Side-chain swaps in a minibinder against a PepSY-like protein

The target was a putative beta-lactamase-inhibitor-like, PepSY-like domain-containing protein from Flavobacteriaceae.

Target sequence: MMRSLKLATLAIFATAAMSAQDLKMDEVPSNLADTFKKEYPQATDVEWEMDMANYKVEFDVNRMEHELWYSKEGKVMKSEMELTETDLPAAIASVLKSKYADYKVDSVEVTEENGAKTYEVDLEKGWNEELDLVFSANGEVLSEMKD

Starting minibinder sequence: PPGKPSRRLEGKMRYNFLKHKYKRQFDVAIETLPYEEARERMRAVFAEAEAELLALKRSTTSLQLSRRIENLIRQLREKIEEFEREGRRRGLAQ

A model of the two together, with the target as the first chain:
Amino acid sequence: MMRSLKLATLAIFATAAMSAQDLKMDEVPSNLADTFKKEYPQATDVEWEMDMANYKVEFDVNRMEHELWYSKEGKVMKSEMELTETDLPAAIASVLKSKYADYKVDSVEVTEENGAKTYEVDLEKGWNEELDLVFSANGEVLSEMKD
Amino acid sequence: PPGKPSRRLEGKMRYNFLKHKYKRQFDVAIETLPYEEARERMRAVFAEAEAELLALKRSTTSLQLSRRIENLIRQLREKIEEFEREGRRRGLAQ
């Protein structure tokens, strides 16, 4: 544990960085890197990692967070994107105004997977009332959880 | 071992843990202590919370998490200010 602890600490740090699913640029398949740069030439803070069978990239565009899951072949299997409240579909905005008027919107995220969009909206009222809502694009509440 | 959380998820989990921890400590102080003791406890808890939240903010590149951290620090501070205003309104403050 003595000298091996120091080596283990250094190795654990390097191993932990590798095992946190982070990928260096030379570990990213070139077809994915090229596809990504073509589609998002203005992306910043780009980080790649392995997520199960897919390659995930996290990045910012216009200070909004984005995530894409690519297959090995370069198909986007899933995407997640930060939105502002004003970006919400009108049907969702209407539900928030009518049923959740006392709440403040903390965050909005849209997920697209298998051709379907869902919207996660985090709401807060006062000190201790927090809700996490998931909506369909049509304004149907698919999930409601108290935090 | 599979299923290790991503860096983004780890940060969000830590944030949620700190949020619930410090809000609960505020609630316990308010519910169980006399006004002056509660006020002093909340300010001590806030100093600890702010230090931990700022450390988390420095450790993340997530803009969303950074904004959530800033908002939480503000919420905690405002809770103390609200408690103090109510104490003055009720004549509990010295």
């Amino acid at each position: 544990m003595m000298r091996s602890l120091k080596l283990a600490t250094l190795a654990i740090f390097a191993t932990a960085a590798m095992s946190a699913q982070d990928l260096k640029m030379d570990e990213v398949p070139s077809n994915l890197a090229d596809t990504f740069k073509k589609e998002y030439p203005q992306a910043t803070d780009v980080e790649w990692e392995m997520d199960m069978a897919n390659y995930k990239v996290e990045f910012d565009v216009n200070r909004m967070e984005h995530e894409l899951w690519y297959s090995k072949e370069g198909k986007v299997m899933k995407s997640e994107m930060e939105l502002t409240e004003t970006d919400l579909p009108a049907a969702i905005a209407s539900v928030l105004k009518s049923k959740y008027a006392d709440y403040k919107v903390d965050s909005v995220e849209v997920t697209e997977e298998n051709g379907a969009k869902t919207y996660e909206v985090d709401l807060e009222k006062g000190w201790n009332e927090e809700l996490d809502l998931v909506f369909s694009a049509n304004g149907e509440v698919l999930s409601e959880m108290k935090d | 071992p599979p299923g290790k959380p991503s860096r983004r998820l780890e940060g969000k989990m830590r944030y949620n843990f700190l949020k619930h921890k410090y809000k609960r400590q505020f609630d316990v102080a308010i519910e169980t202590l006399p006004y002056e003791e509660a006020r002093e406890r909340m300010r001590a808890v806030f100093a600890e919370a702010e230090a931990e939240l700022l450390a988390l903010k420095r450790s993340t590149t997530s803009l969303q998490l950074s904004r959530r951290i800033e908002n939480l620090i503000r919420q905690l501070r405002e809770k103390i200010e609200e408690f103090e205003r109510e104490g003055r309104r009720r004549g509990l403050a010295q």

Every structure and binding effect described here was predicted by computer rather than measured.

The first mutant changed the binder's phenylalanine 26 to leucine, and predicted binding improved. Both side chains, in helix 1, rested against the target's Trp127, but the binder settled into a new position. Its Lys4 now touched the target's Glu49, its Arg7 hydrogen-bonded to the backbone of Asp45, and its Lys12 formed a salt bridge with Glu109. The smaller leucine may have allowed this better seating. This mutant became the running best.

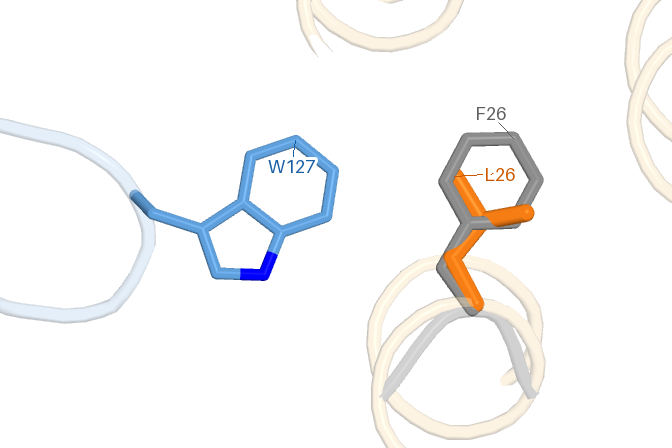
Phenylalanine 26 to leucine beside the target's Trp127, with the old side chain gray, the new one orange and target residues blue. Only one of the repeated predictions is pictured each time, with dashes for its possible hydrogen bonds; the text goes by what most predictions agree on, which may be fewer bonds.

Swapping lysine 4 to arginine, in the binder's opening loop, was predicted to impair binding. Lysine had paired with the target's Asp22 and leaned on Glu49, whereas arginine lay against Ala17. The binder's Lys12 also lost its salt bridge to the target's Glu109. Keeping the charge had not kept the pairings, and lysine stayed.

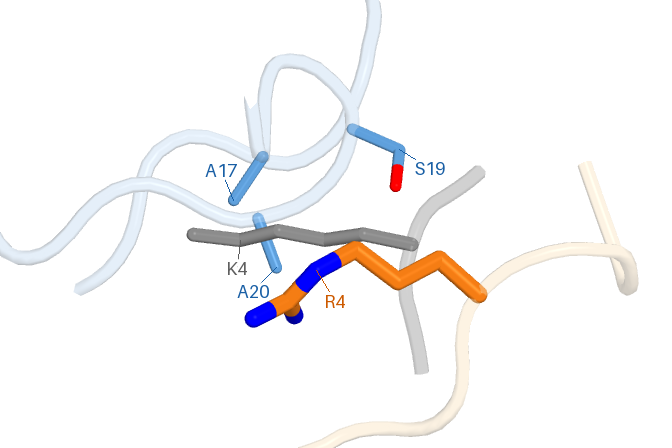
Lysine 4 to arginine, with the target's Ala17, Ser19 and Ala20.

Changing arginine 7 to leucine in helix 1 brought a large predicted loss. Arginine had bonded to the target's Asp45 backbone and paired with Asp60. Leucine, whose side chain has neither charge nor hydrogen-bond donors, found no lasting partner. The binder moved, and despite new polar links elsewhere, its Lys4 let go of the target's Asp22 and Glu49. The swap was dropped.

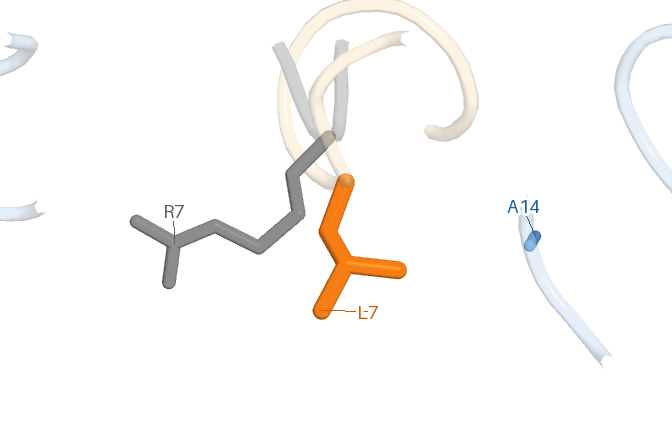
Arginine 7 to leucine, with the target's Ala14.

With lysine 12 changed to arginine, also in helix 1, predicted binding was sharply reduced. Lysine had bridged the target's Glu109, Glu120 and Asp122; arginine held only Asp122, and the binder shifted. This acidic cluster may accommodate lysine's compact charged tip better than arginine's broad, flat one. The running best kept its lysine.

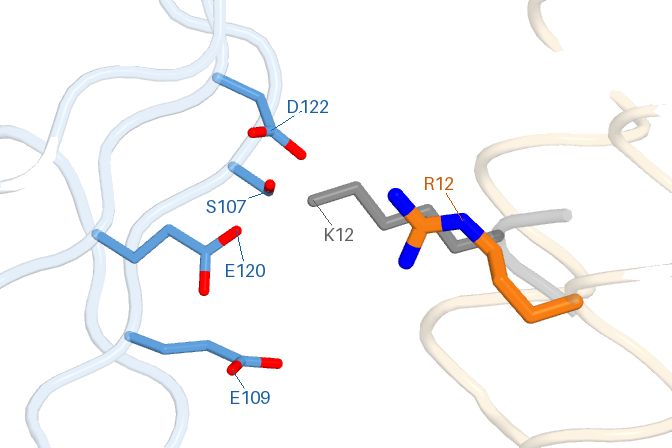
Lysine 12 to arginine, with the target's Ser107, Glu109, Glu120 and Asp122.

The next mutant combined phenylalanine 17 to valine in helix 1 with glutamine 64 to lysine in helix 3, and was predicted to impair binding severely. Position 17 had no stable contact before or after. Glutamine had sat against the target's Ser107 and hydrogen-bonded to the backbone of Leu83 and Val108; lysine engaged Glu65 and Glu109 instead. The binder was repositioned, losing contacts made by its Lys4 and Ser6. Neither swap could be blamed alone, and neither was kept.

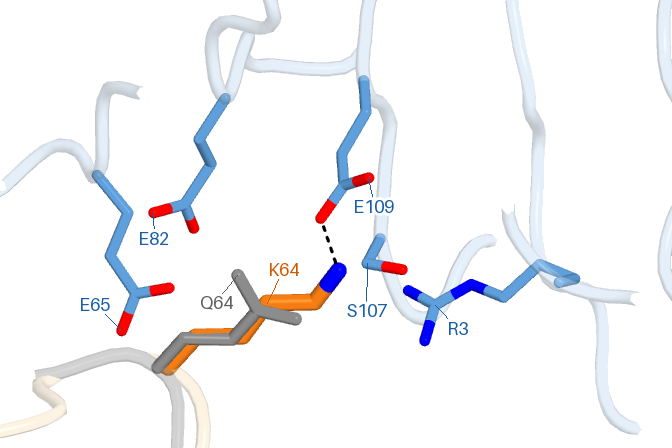
Glutamine 64 to lysine, with the target's Glu65, Glu82, Ser107 and Glu109.

Glutamine 64 to isoleucine, together with arginine 74 to alanine in the same helix, gave a predicted gain. Isoleucine gave up glutamine's hydrogen bonds but nestled against the target's Met64, Glu82 and Ser107, while the binder's Arg7 added contact with the target's Asp45. Position 74 made no lasting contact in either form. A branched, nonpolar side chain beside methionine is a plausible source of the gain, though neither swap was tested alone. Both were carried into the running best.

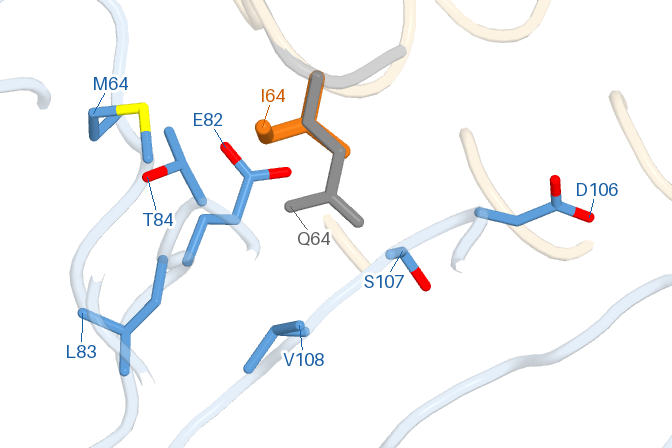
Glutamine 64 to isoleucine, with target residues including Met64, Glu82 and Ser107.

Predicted binding fell steeply on changing arginine 7 to tyrosine. In the running best, this arginine formed salt bridges with the target's Glu47 and Asp60 and also held Asp45 and Glu58. Tyrosine merely lay against Glu47, and the binder moved. As with leucine, a neutral side chain seemed a poor match for this acidic patch, and arginine remained.

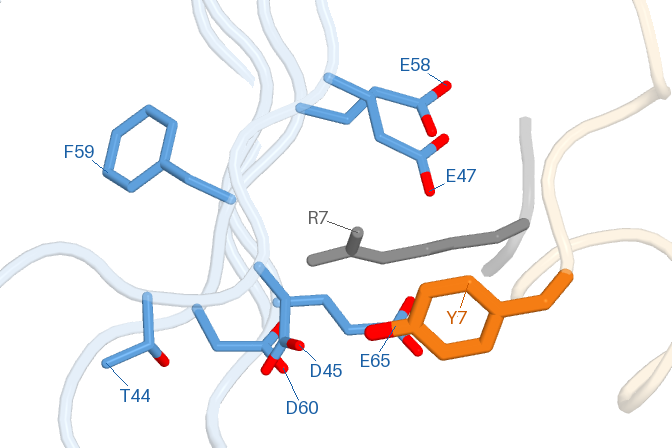
Arginine 7 to tyrosine, with the target's Asp45, Glu47, Glu58 and Asp60.

Pairing proline 2 to isoleucine with aspartate 27 to glutamate produced a large predicted loss. The proline, in the opening loop, had only grazed the target's Ser19, and isoleucine had no steady partner. In helix 1, glutamate preserved aspartate's hydrogen bond and packing with the target's Trp127 and added a bond to Asn128. These local contacts did not explain the loss, although the binder shifted and its Arg7, Arg8 and Ile64 each lost some contact. Both swaps were discarded.

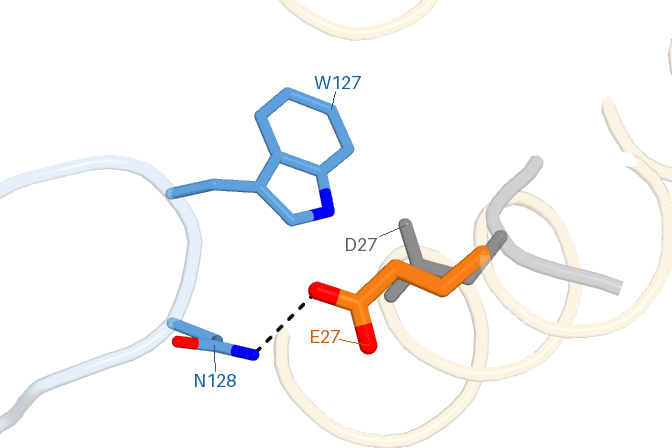
Aspartate 27 to glutamate, with the target's Trp127 and Asn128.

Changing proline 1 to serine left predicted binding essentially unchanged. Proline had brushed the target's Ser19 and Met52, while serine hydrogen-bonded to Asp51. A bond at the tip of a chain, where motion and water compete with it, may be worth little. The running best stayed as it was.

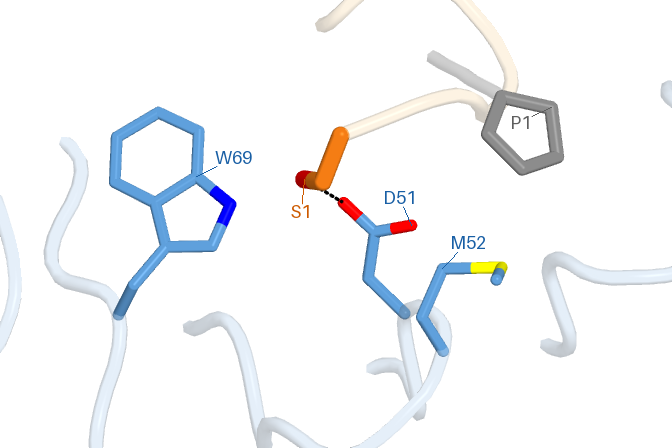
Proline 1 to serine, with the target's Asp51, Met52 and Trp69.

A mutant carrying aspartate 27 to leucine and threonine 60 to aspartate was predicted to impair binding greatly. Leucine still touched the target's Trp127 but could not keep the hydrogen bond. In the loop before helix 3, threonine had skimmed the target's Glu65, whereas aspartate made no lasting contact. The missing bond, added negative charge near an acidic surface, or both may have been responsible. Neither swap was retained.

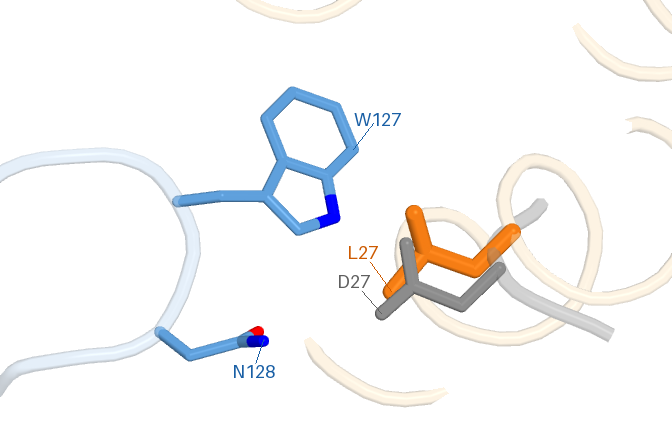
Aspartate 27 to leucine, with the target's Trp127 and Asn128.

Serine 6 to asparagine, made alongside aspartate 27 to asparagine, strongly reduced predicted binding. Serine, in the opening loop, had fitted against the target's Glu67 and hydrogen-bonded to it; its replacement made only glancing contact with Ala16, Lys56 and Glu58. The binder's Asn27 kept the hydrogen bond to the target's Trp127 but not the packing. The binder also shifted, loosening its Arg7. Either swap could have contributed, and both were set aside.

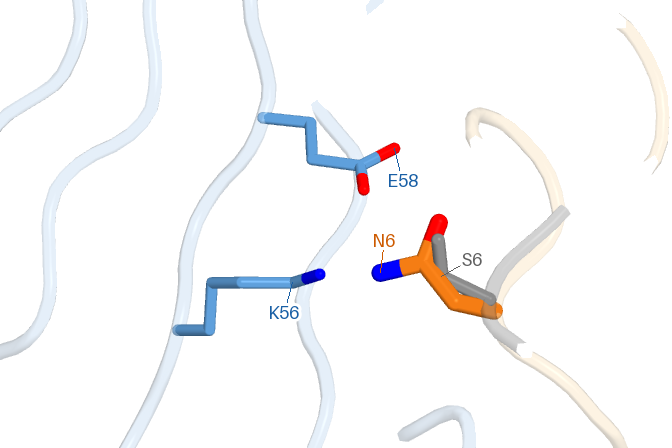
Serine 6 to asparagine, with the target's Lys56 and Glu58.

Swapping serine 62 to tyrosine, just before helix 3, led to a predicted loss. Serine had touched the target's Glu65 and hydrogen-bonded to Glu82. Tyrosine bonded to Glu58 instead and lay across Asp60 and Glu65. The binder's Arg7 traded its salt bridge with the target's Asp60 for one with Glu58, suggesting that the bulky ring had intruded on its site. Serine was kept.

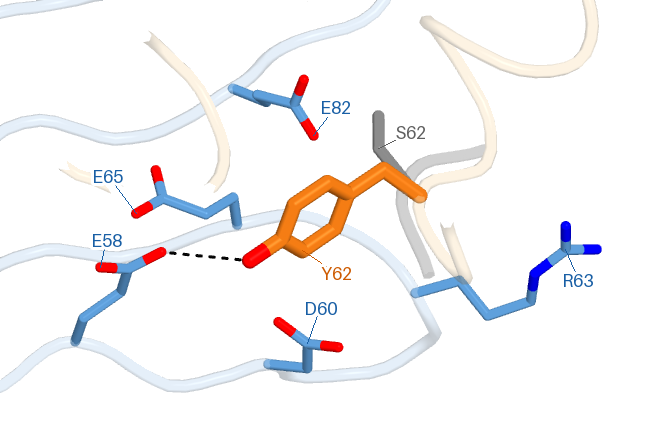
Serine 62 to tyrosine, with the target's Glu58, Asp60, Glu65 and Glu82.

Lysine 12 to methionine was predicted to impair binding severely. Methionine is similarly long but uncharged, and the salt bridges to the target's Glu109, Glu120 and Asp122 vanished as the binder moved. Taken with the arginine mutant, this suggested that the site depended on both lysine's charge and its shape. The swap was not adopted.

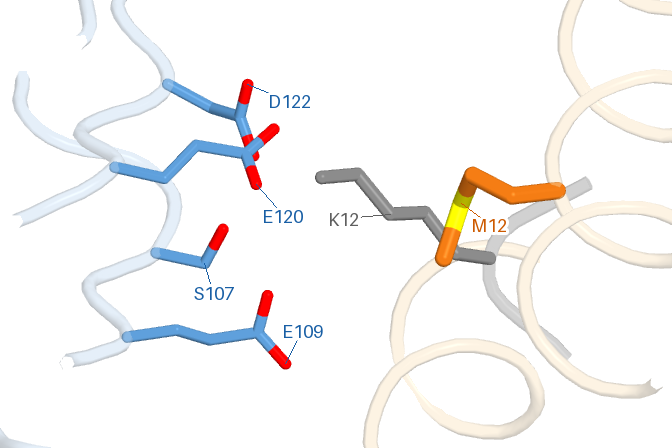
Lysine 12 to methionine, with the target's Ser107, Glu109, Glu120 and Asp122.

Combining arginine 7 to methionine with arginine 68 to glutamate caused a large predicted loss. Methionine abandoned the acidic patch and only grazed the target's Asp22. In helix 3, the binder's Arg68 had paired with the target's Asp106 and Asp122 and hydrogen-bonded to Ser107; glutamate instead placed a negative charge near Asp122. Repulsion probably hurt, but its share was unclear, since other swaps at position 7 had been very costly alone. Both arginines stayed.

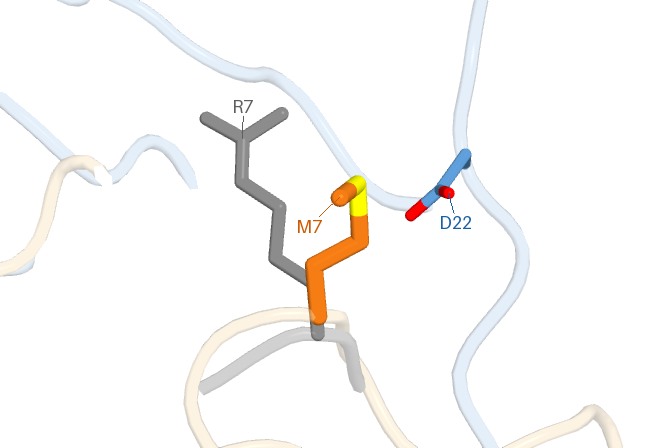
Arginine 7 to methionine, with the target's Asp22.

With lysine 12 changed to proline and leucine 76 to phenylalanine, predicted binding was greatly reduced. Proline lost the salt bridges to the target's Glu109, Glu120 and Asp122, and may also have strained helix 1. In helix 3, phenylalanine rested on the target's Trp127 as leucine had. The earlier mutants made position 12 the likelier cause, and neither swap was carried forward.

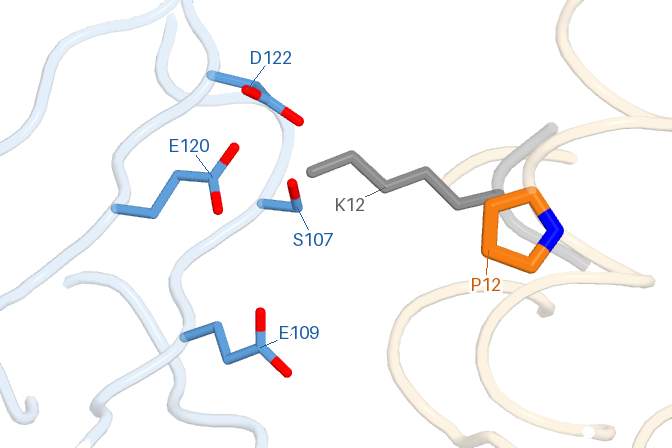
Lysine 12 to proline, with the target's Ser107, Glu109, Glu120 and Asp122.

Arginine 8 to lysine, paired with leucine 76 to isoleucine, left predicted binding about the same. In helix 1, lysine reproduced arginine's salt bridges to the target's Glu67, Glu80 and Glu109, and in helix 3 isoleucine stayed against the target's Trp127. Each replacement apparently preserved the chemistry that mattered. The running best was unchanged.

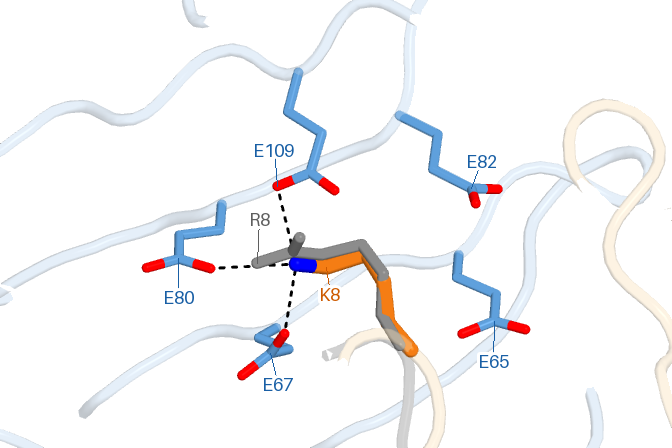
Arginine 8 to lysine, with the target's Glu65, Glu67, Glu80, Glu82 and Glu109.

The best design overall carried phenylalanine 26 to leucine, glutamine 64 to isoleucine and arginine 74 to alanine. Its predicted binding was much improved over the start, and its interface was modelled with confidence.

Final sequence: PPGKPSRRLEGKMRYNFLKHKYKRQLDVAIETLPYEEARERMRAVFAEAEAELLALKRSTTSLILSRRIENLIAQLREKIEEFEREGRRRGLAQ

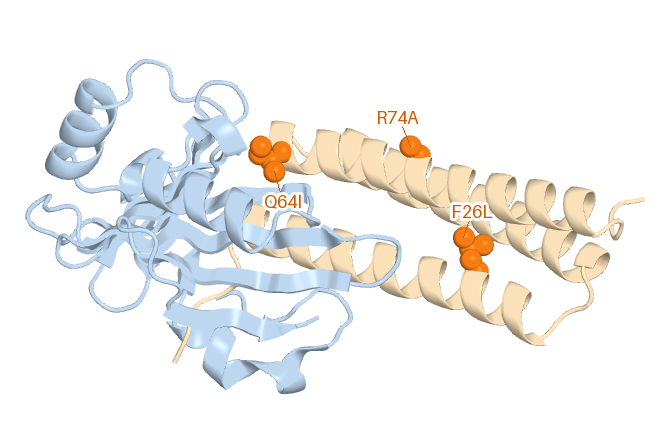
The final complex, with the target pale blue, the binder pale orange and side chains that differ from the start as orange spheres.

Against this target, the predictions favored precisely placed positive charge. The binder's Arg7 met the target's Glu47 and Asp60, its Arg8 met Glu67, Glu80 and Glu109, its Lys12 met Glu109, Glu120 and Asp122, and its Arg68 met Asp106 and Asp122. Lysine and arginine were not always interchangeable: position 8 tolerated lysine in a double mutant, but positions 4 and 12 preferred lysine to arginine.

The predictions also favored moderately sized nonpolar side chains at the packing sites. The binder's Leu26 and Leu76 rested on the target's Trp127, with isoleucine apparently acceptable at 76, and its Ile64 lay beside the target's Met64. Small polar side chains suited binder positions 6, 27 and 62, although Ser6 and Asp27 were only ever replaced alongside another swap.

By the same predictions, the things to avoid were neutral residues at binder positions 7 and 12, a bulky ring at 62 and, more tentatively, new acidic residues facing the target's own. A new local contact was little help when the binder lost its established salt bridges in exchange.